User: What chemical problem does this site on a bacterial DUF2147 domain-containing protein pose for a nanobody?

Target: MIKNVLTLTLTLSAGLLSLAAHAQMSPVGLWRSIDDATQQPKAEIRITPKAGGGLSGVVERSLATTPSPEPNCTLCTDDRKGQPKIGMEIIRGGQQSDGKAVWEGGKILDPENGKNYSLRLTPIDGGKKLEVRGFIGAPLLGRTQTWIRVQ

Starting nanobody: EVQLVESGGGVVQPGGSLRLSCAASGFTISRYEMYWYRQAAGIERELIASILKSGTTDYADSVKGRFTISRDNSENTMYLQMNSLRAEDTGLYYCVKRERSSSFEYYHPPILHWGQGTLVTVSS

Here is the predicted structure of the unmutated complex.
């Protein structure tokens, strides 16, 4: 009787901690992108789960101090051609890999050059930051941005 | 001045191990993407391992599972642990620093700073 009470208490505590940690280690949320060289904020991107799986990332607003001379994606070649960069879905797809805190298989659009890249998203620093790696072919030859969680 | 000094190369039998070191000066290695490249005679340089600012690592298929890139930020030093070495691993091994960029682009050709290399010979 005493042994069962002790075991039940420990199990409940571990379960609650596990759920809280898992919720923070996710690309879902509102993120602030940061220019790597200047360390200045660029934009806020909201990442949400899609019905049927995968992720959607939408540019919610610009944080740049100088307005873009071209507010529309004139270099895009798909359904986003000529659409405003603010409000644009730039992240499409991606699935969590084998229960790891890594999301792969998605795409990220760079609205400045209209090109899509393969995407790996990795929550880091306890979920306070997001490693955003864009690449062609394999991630070994890619570029990484680090985004800061807002929400 | 950026300096990258590789060491730890040598002659080793197939199946053996070596640990390469890259002492960095003039910059803080944890603030940059760092790479190991290798070059066999008469062949183009091959990117074989990367370590990101976060510590995330990636490997070429040719070395995955046998080689491990790591760094010690307090020593400002990067390492390559090479296990289960094969004759085809013979070559000159380079420590490489990638410059940061002010671009919005998620991918573009990197600007690289190279060390002088350390020779690894796997002889049967």
């Amino acid at each position: 009787m005493i042994k069962n009470v002790l075991t039940l208490t420990l199990t409940l505590s571990a379960g609650l901690l596990s759920l809280a940690a898992h919720a923070q280690m996710s690309p879902v949320g509102l993120w602030r992108s940061i220019d790597d060289a200047t360390q200045q904020p660029k934009a806020e991107i909201r990442i949400t789960p899609k019905a049927g799986g995968g992720l959607s990332g939408v540019v919610e607003r610009s944080l740049a101090t100088t307005p873009s001379p071209e507010p529309n994606c004139t270099l895009c070649t798909d359904d986003r051609k000529g659409q405003p960069k603010i409000g644009m879905e730039i992240i499409r797809g991606g699935q969590q890999s084998d229960g790891k805190a890594v999301w792969e298989g998605g795409k990220i659009l760079d609205p400045e050059n209209g090109k899509n890249y393969s995407l790996r998203l990795t929550p880091i620093d306890g979920g306070k930051k997001l490693e955003v790696r864009g690449f062609i072919g394999a991630p070994l030859l890619g570029r990484t941005q680090t985004w800061i969680r807002v929400q | 001045e950026v300096q990258l000094v590789e060491s730890g190369g040598g002659v080793v039998q197939p199946g053996g191990s070596l640990r390469l070191s890259c002492a960095a000066s003039g910059f803080t290695i944890s603030r940059y993407e760092m790479y190991w490249y290798r070059q066999a005679a008469g062949i183009e340089r091959e990117l074989i391992a990367s370590i990101l600012k976060s510590g995330t690592t990636d490997y070429a298929d040719s070395v995955k599972g046998r080689f491990t890139i790591s760094r010690d930020n307090s020593e400002n030093t990067m390492y390559l642990q090479m296990n289960s070495l094969r004759a085809e691993d013979t070559g000159l091994y380079y420590c490489v620093k990638r410059e940061r960029s002010s671009s919005f682009e998620y991918y573009h050709p990197p600007i690289l700073h190279w060390g002088q290399g350390t020779l690894v010979t796997v002889s049967s």

Expert: The site mixes arginines and acidic residues with exposed hydrophobic side chains, so a binder must accommodate both charges while covering nonpolar surface. Every structure and outcome here is computed, not measured. Numbering is sequential along each chain, rather than by an antibody scheme.

User: How does the mutant with threonine in place of Leu52 and glutamine in place of Arg98 fare against the start?

Expert: It is predicted to fare better, and becomes the parent sequence. In CDR2, Thr52 hydrogen-bonds to target Glu131, where leucine only packed. In CDR3, Gln98 keeps the bond to target Gly142's backbone while removing a positive charge beside target Arg143, plausibly easing repulsion. Either swap could be responsible.

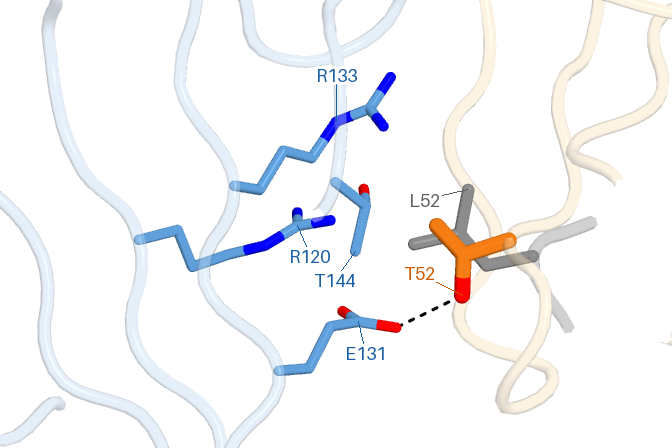
Threonine (orange) in place of Leu52 (gray), near target Glu131 and Arg133 (blue). Here and below, any dashes link polar atoms that lie close in one sampled model; the text follows the consensus of the predictions, so the two can differ.

User: Do threonines in place of Ser103 and Phe104 weaken or strengthen the grip?

Expert: They greatly weaken the predicted grip. Position 103 hardly reaches the target either way, but Phe104 fills a pocket lined by target Ile108, Tyr117, Gly134, Arg143 and Gln145. Threonine is probably too small for it.

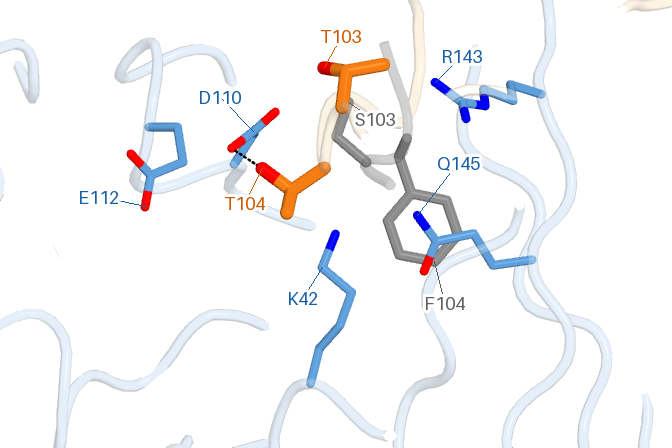
Threonines in place of Ser103 and Phe104, near target Asp110 and Gln145, with the parent overlaid on the new pose.

User: With aspartate in place of Glu33 and glycine in place of Ser54, does it bind more or less avidly?

Expert: More avidly, by prediction, and both swaps carry forward. The shorter Asp33 keeps the salt bridge to target Arg133 and adds hydrogen bonds to target Thr144's side chain and backbone. That may outweigh losing Ser54's contacts with target Ile124 and Glu131.

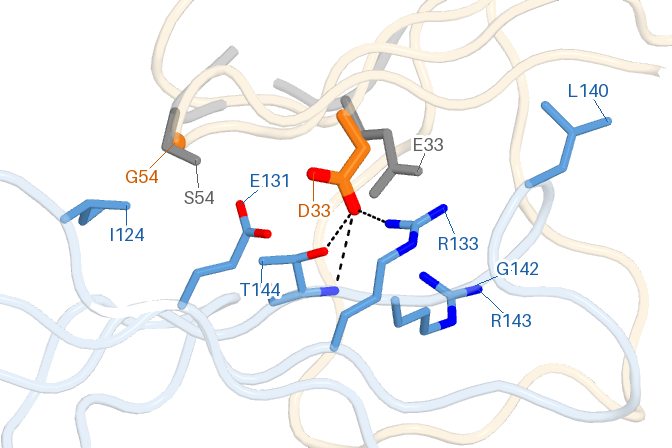
Aspartate in place of Glu33 and glycine in place of Ser54, near target Glu131, Arg133 and Thr144.

User: Tryptophan in place of Tyr35, threonine in place of Phe104: worth it?

Expert: Probably not; binding is predicted to fall sharply, and no reliable complex emerges. The mutant loses the pocket-filling ring and alters a residue that touched target Leu141 and bonded to target Gly142's backbone.

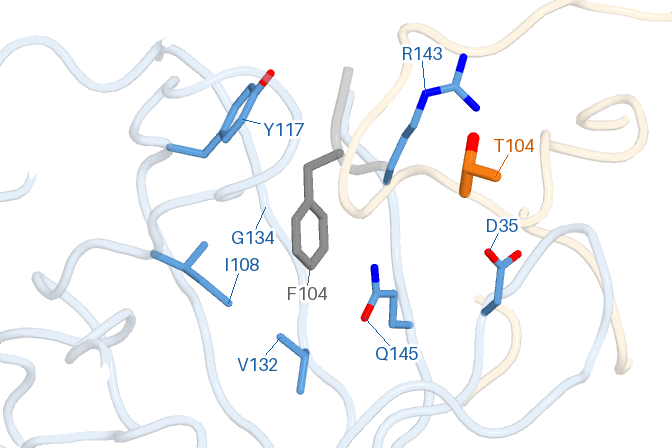
Threonine in place of Phe104, overlaid on the parent's pose near target Ile108 and Tyr117.

User: True or false: proline in place of Arg100 with arginine in place of Tyr107 strengthens binding.

Expert: False; predicted binding is essentially unchanged, so the parent sequence stays. Pro100 still rests against target Asp36 and adds neighbouring Ala37, while Arg107 gives up tyrosine's contact with target Ile136.

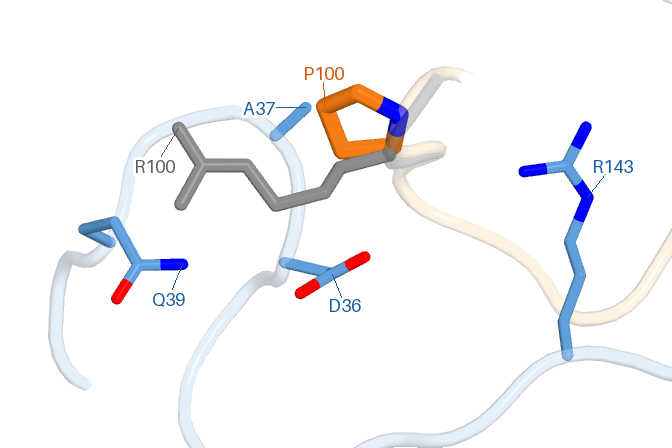
Proline in place of Arg100, near target Asp36 and Ala37.

User: Does arginine in place of Gly54 with tyrosine in place of Phe104 sacrifice strength?

Expert: Yes, a great deal of predicted strength. Tyrosine's hydroxyl may suit the pocket poorly, or arginine may crowd target Ile124, but no dependable structure settles it.

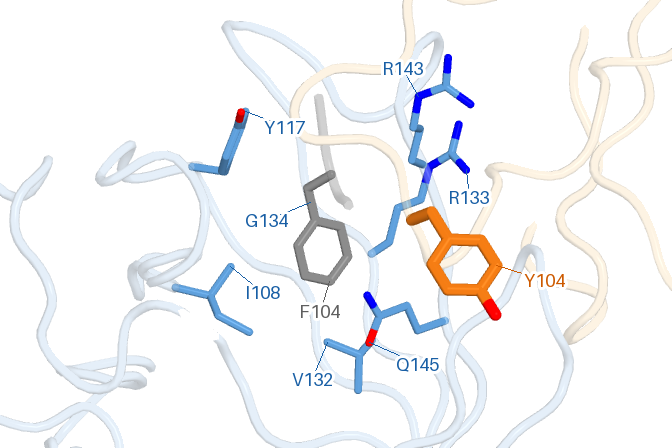
Tyrosine in place of Phe104, overlaid on the parent's pose near target Tyr117 and Val132.

User: How does lysine in place of Ser102 with tryptophan in place of Phe104 fare?

Expert: Worse, the prediction says. Trp104 keeps the pocket contacts and bonds to target Arg143's backbone. Lys102 loses serine's hydrogen bonds to target Asp35 and Lys42, making it the likelier cause.

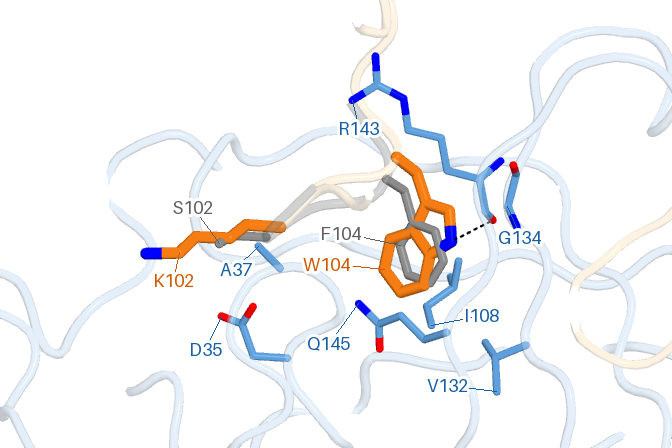
Lysine in place of Ser102 and tryptophan in place of Phe104, near target Asp35, Ile108 and Arg143.

User: Does glutamate in place of Asp33 with aspartate in place of Glu105 loosen or tighten the grip?

Expert: It loosens the modelled grip. Glu33 still pairs with target Arg133 but loses the bonds to target Thr144, suggesting that length matters. Asp105 meanwhile trades a backbone bond to target Arg143 for a salt bridge with target Lys115.

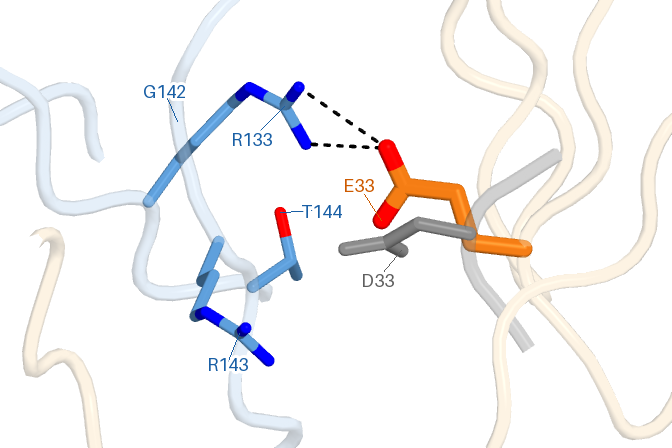
Glutamate in place of Asp33, near target Arg133 and Thr144.

User: With leucines in place of Thr52 and Arg100, is binding more or less avid?

Expert: Far less avid, as computed. Leu100 keeps touching target Asp36, but Leu52 cannot hydrogen-bond to target Glu131, perhaps leaving that carboxylate poorly satisfied. Binder Asp33 and Tyr35 also lose bonds to the target's backbone.

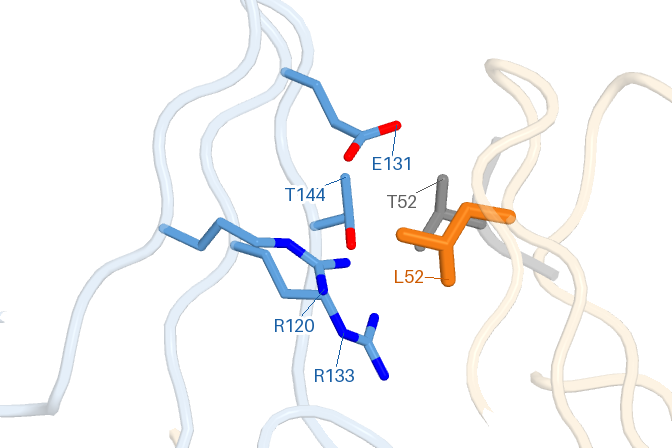
Leucine in place of Thr52, near target Glu131 and Arg133.

User: Is methionine in place of Ser101 with arginine in place of Ser102 worthwhile?

Expert: Probably not; a large drop is predicted. Met101 still lies against target Arg143, and Arg102 forms a salt bridge with target Asp35. However, Ser102's hydrogen bonds disappear along with others elsewhere, so bulk here may unseat the loop.

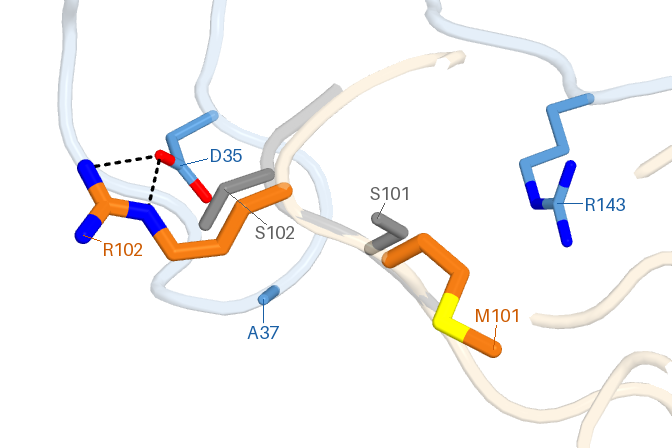
Methionine in place of Ser101 and arginine in place of Ser102, near target Asp35 and Arg143.

User: True or false: serine in place of Thr56 with proline in place of Tyr106 strengthens binding.

Expert: True, predicted binding improves, and this becomes the parent sequence. Ser56 keeps the bond to target Glu131. Pro106 still covers target Ile136 and Leu141, though tyrosine's backbone bond and contact with target Phe135 go. Proline may steady the loop, since binder Glu105, Tyr107 and His108 all gain contacts.

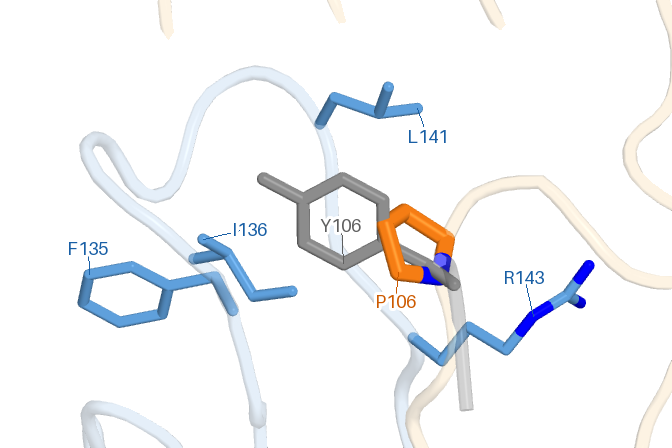
Proline in place of Tyr106, near target Phe135, Ile136 and Leu141.

User: Does leucine in place of Ser50 with serine in place of Asp58 sacrifice strength?

Expert: No, predicted strength is preserved, though neither swap is kept. Leu50 loses a bond to target Leu140's backbone but gains packing against target Arg133. Ser58 replaces the salt bridge to target Arg120 with a hydrogen bond.

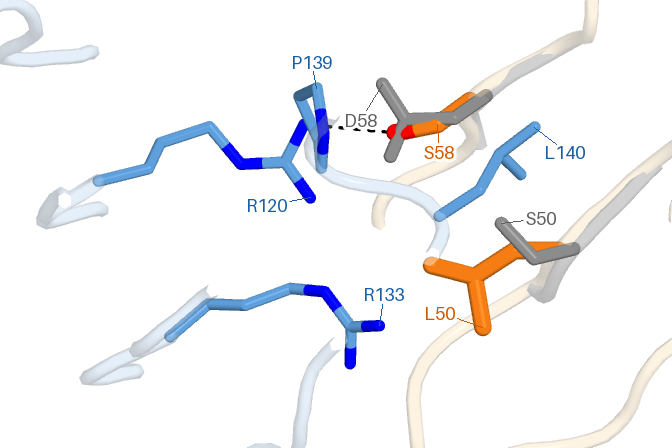
Leucine in place of Ser50 and serine in place of Asp58, near target Arg120, Arg133 and Leu140.

User: How does arginine in place of Tyr35 with valine in place of Ser101 compare?

Expert: It is expected to fare far worse. Arg35 loses tyrosine's hydrogen bonds to target Arg133 and Gly142, and binder Asp33 loses its salt bridge, possibly disturbed by the new positive charge. Val101 also drops a backbone bond to target Ala37.

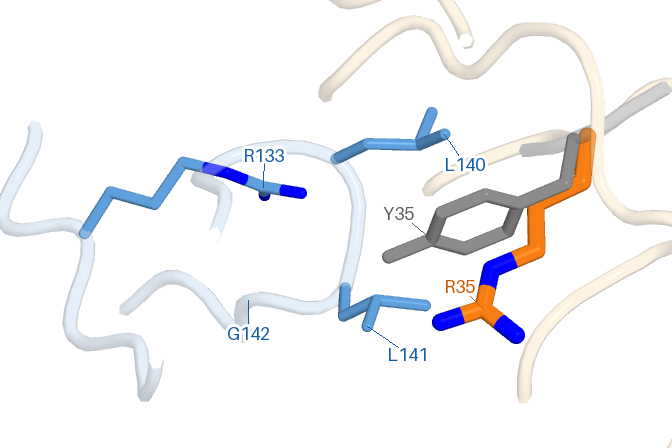
Arginine in place of Tyr35, near target Arg133, Leu141 and Gly142.

User: Does aspartate in place of Tyr35 with isoleucine in place of Glu105 weaken or strengthen the hold?

Expert: It severely weakens the predicted hold, leaving no trustworthy pose. Aspartate lacks the ring that covered target Leu141, and isoleucine cannot reproduce glutamate's polar bonds to target Lys115 and Tyr117. Either loss could matter.

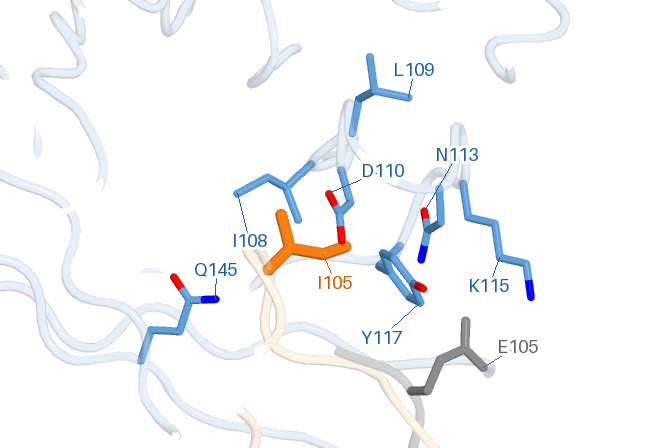
Isoleucine in place of Glu105, overlaid on the parent's pose near target Lys115 and Tyr117.

User: With methionine in place of Tyr59 and valine in place of His108, does it bind more or less avidly?

Expert: Apparently neither; computed binding looks unchanged, and the parent sequence stands. Position 59 only grazes target Leu140, and position 108 bonds to target Arg143 through its own backbone, which valine also supplies.

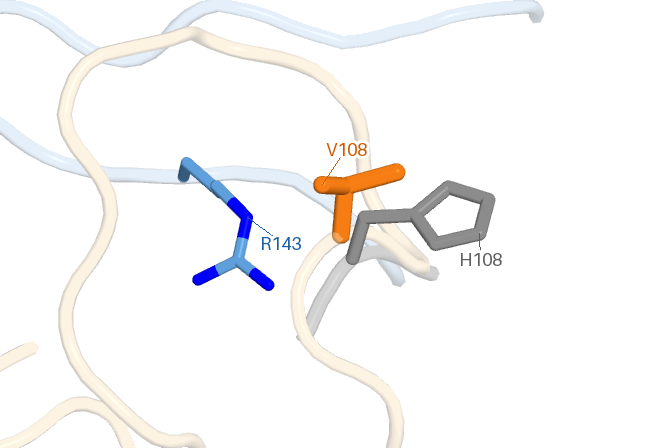
Valine in place of His108, near target Arg143.

User: Tryptophan in place of Phe104, leucine in place of Tyr107: worth it?

Expert: Not for binding; no change is expected, and neither is kept. Trp104 occupies the same pocket, also reaching target Asp110, while Leu107 keeps the contact with target Leu141. This tolerance further implicates Lys102 in the earlier Trp104 mutant.

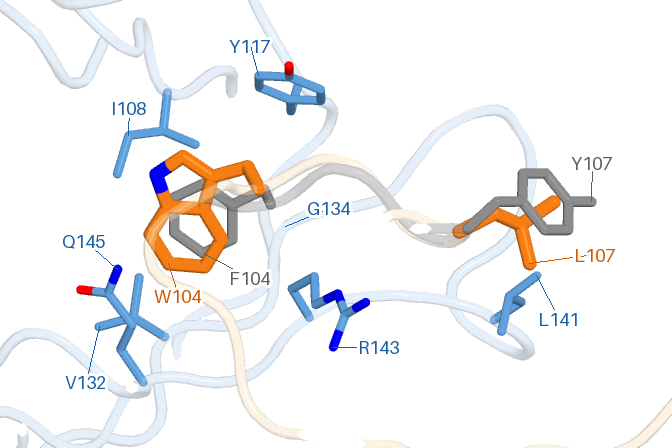
Tryptophan in place of Phe104 and leucine in place of Tyr107, near target Ile108, Tyr117 and Leu141.

User: True or false: histidine in place of Arg100 with tryptophan in place of Ser101 strengthens binding.

Expert: False; predicted binding gets much weaker. His100 still touches target Asp36, but Trp101 loses the backbone bond to target Ala37, and binder Gln98 and Glu99 lose contacts with target Arg143. The large ring may displace the loop.

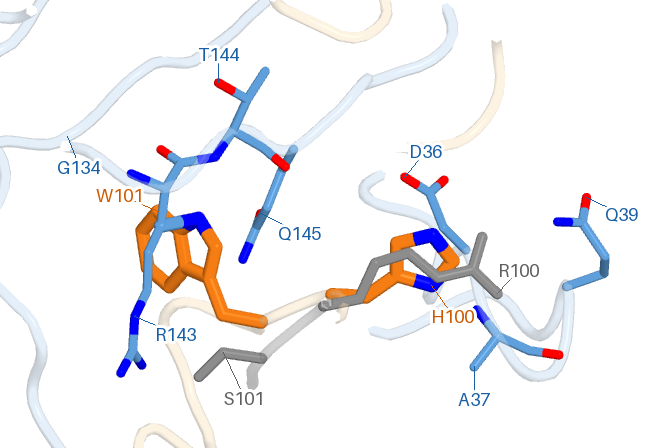
Histidine in place of Arg100 and tryptophan in place of Ser101, near target Asp36, Ala37 and Arg143.

User: Which design comes out best, and what does this target want?

Expert: The best carries Asp33, Thr52, Gly54, Ser56, Gln98 and Pro106, and is predicted to bind far better than the start, with a confidently modelled interface.

Final nanobody: EVQLVESGGGVVQPGGSLRLSCAASGFTISRYDMYWYRQAAGIERELIASITKGGSTDYADSVKGRFTISRDNSENTMYLQMNSLRAEDTGLYYCVKQERSSSFEPYHPPILHWGQGTLVTVSS

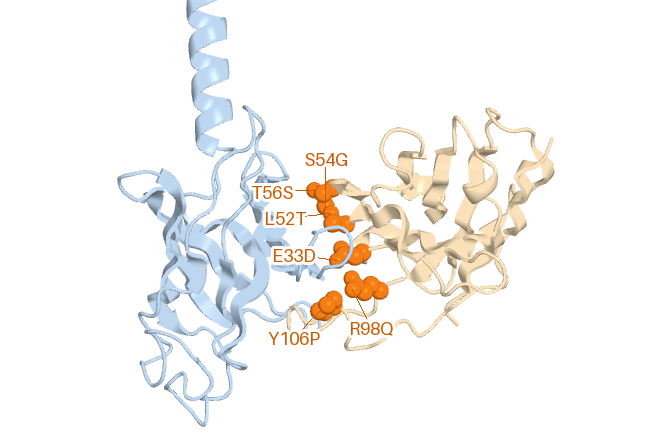
The final complex, with the target pale blue, the binder pale orange and changed side chains as orange spheres.

Because the swaps come in pairs, individual preferences are inferences. The predictions favor phenylalanine, or perhaps tryptophan, at binder position 104 for the pocket by target Ile108 and Tyr117, and tyrosine at 35 against target Leu141 and Gly142. They favor a short acid at 33 for target Arg133 and Thr144, small hydroxyl side chains at 52 and 56 for target Glu131, and neutral glutamine at 98 beside target Arg143. Further along CDR3, they favor serines at 101 and 102, glutamate at 105 facing target Lys115, and proline at 106 against target Ile136 and Leu141.

Binder positions 50, 58, 59, 100, 107 and 108 appear more forgiving. The changes to avoid, on these predictions, are bulk at 101 or 102, charge at 35, leucine at 52, and a small or hydroxyl-bearing side chain at 104.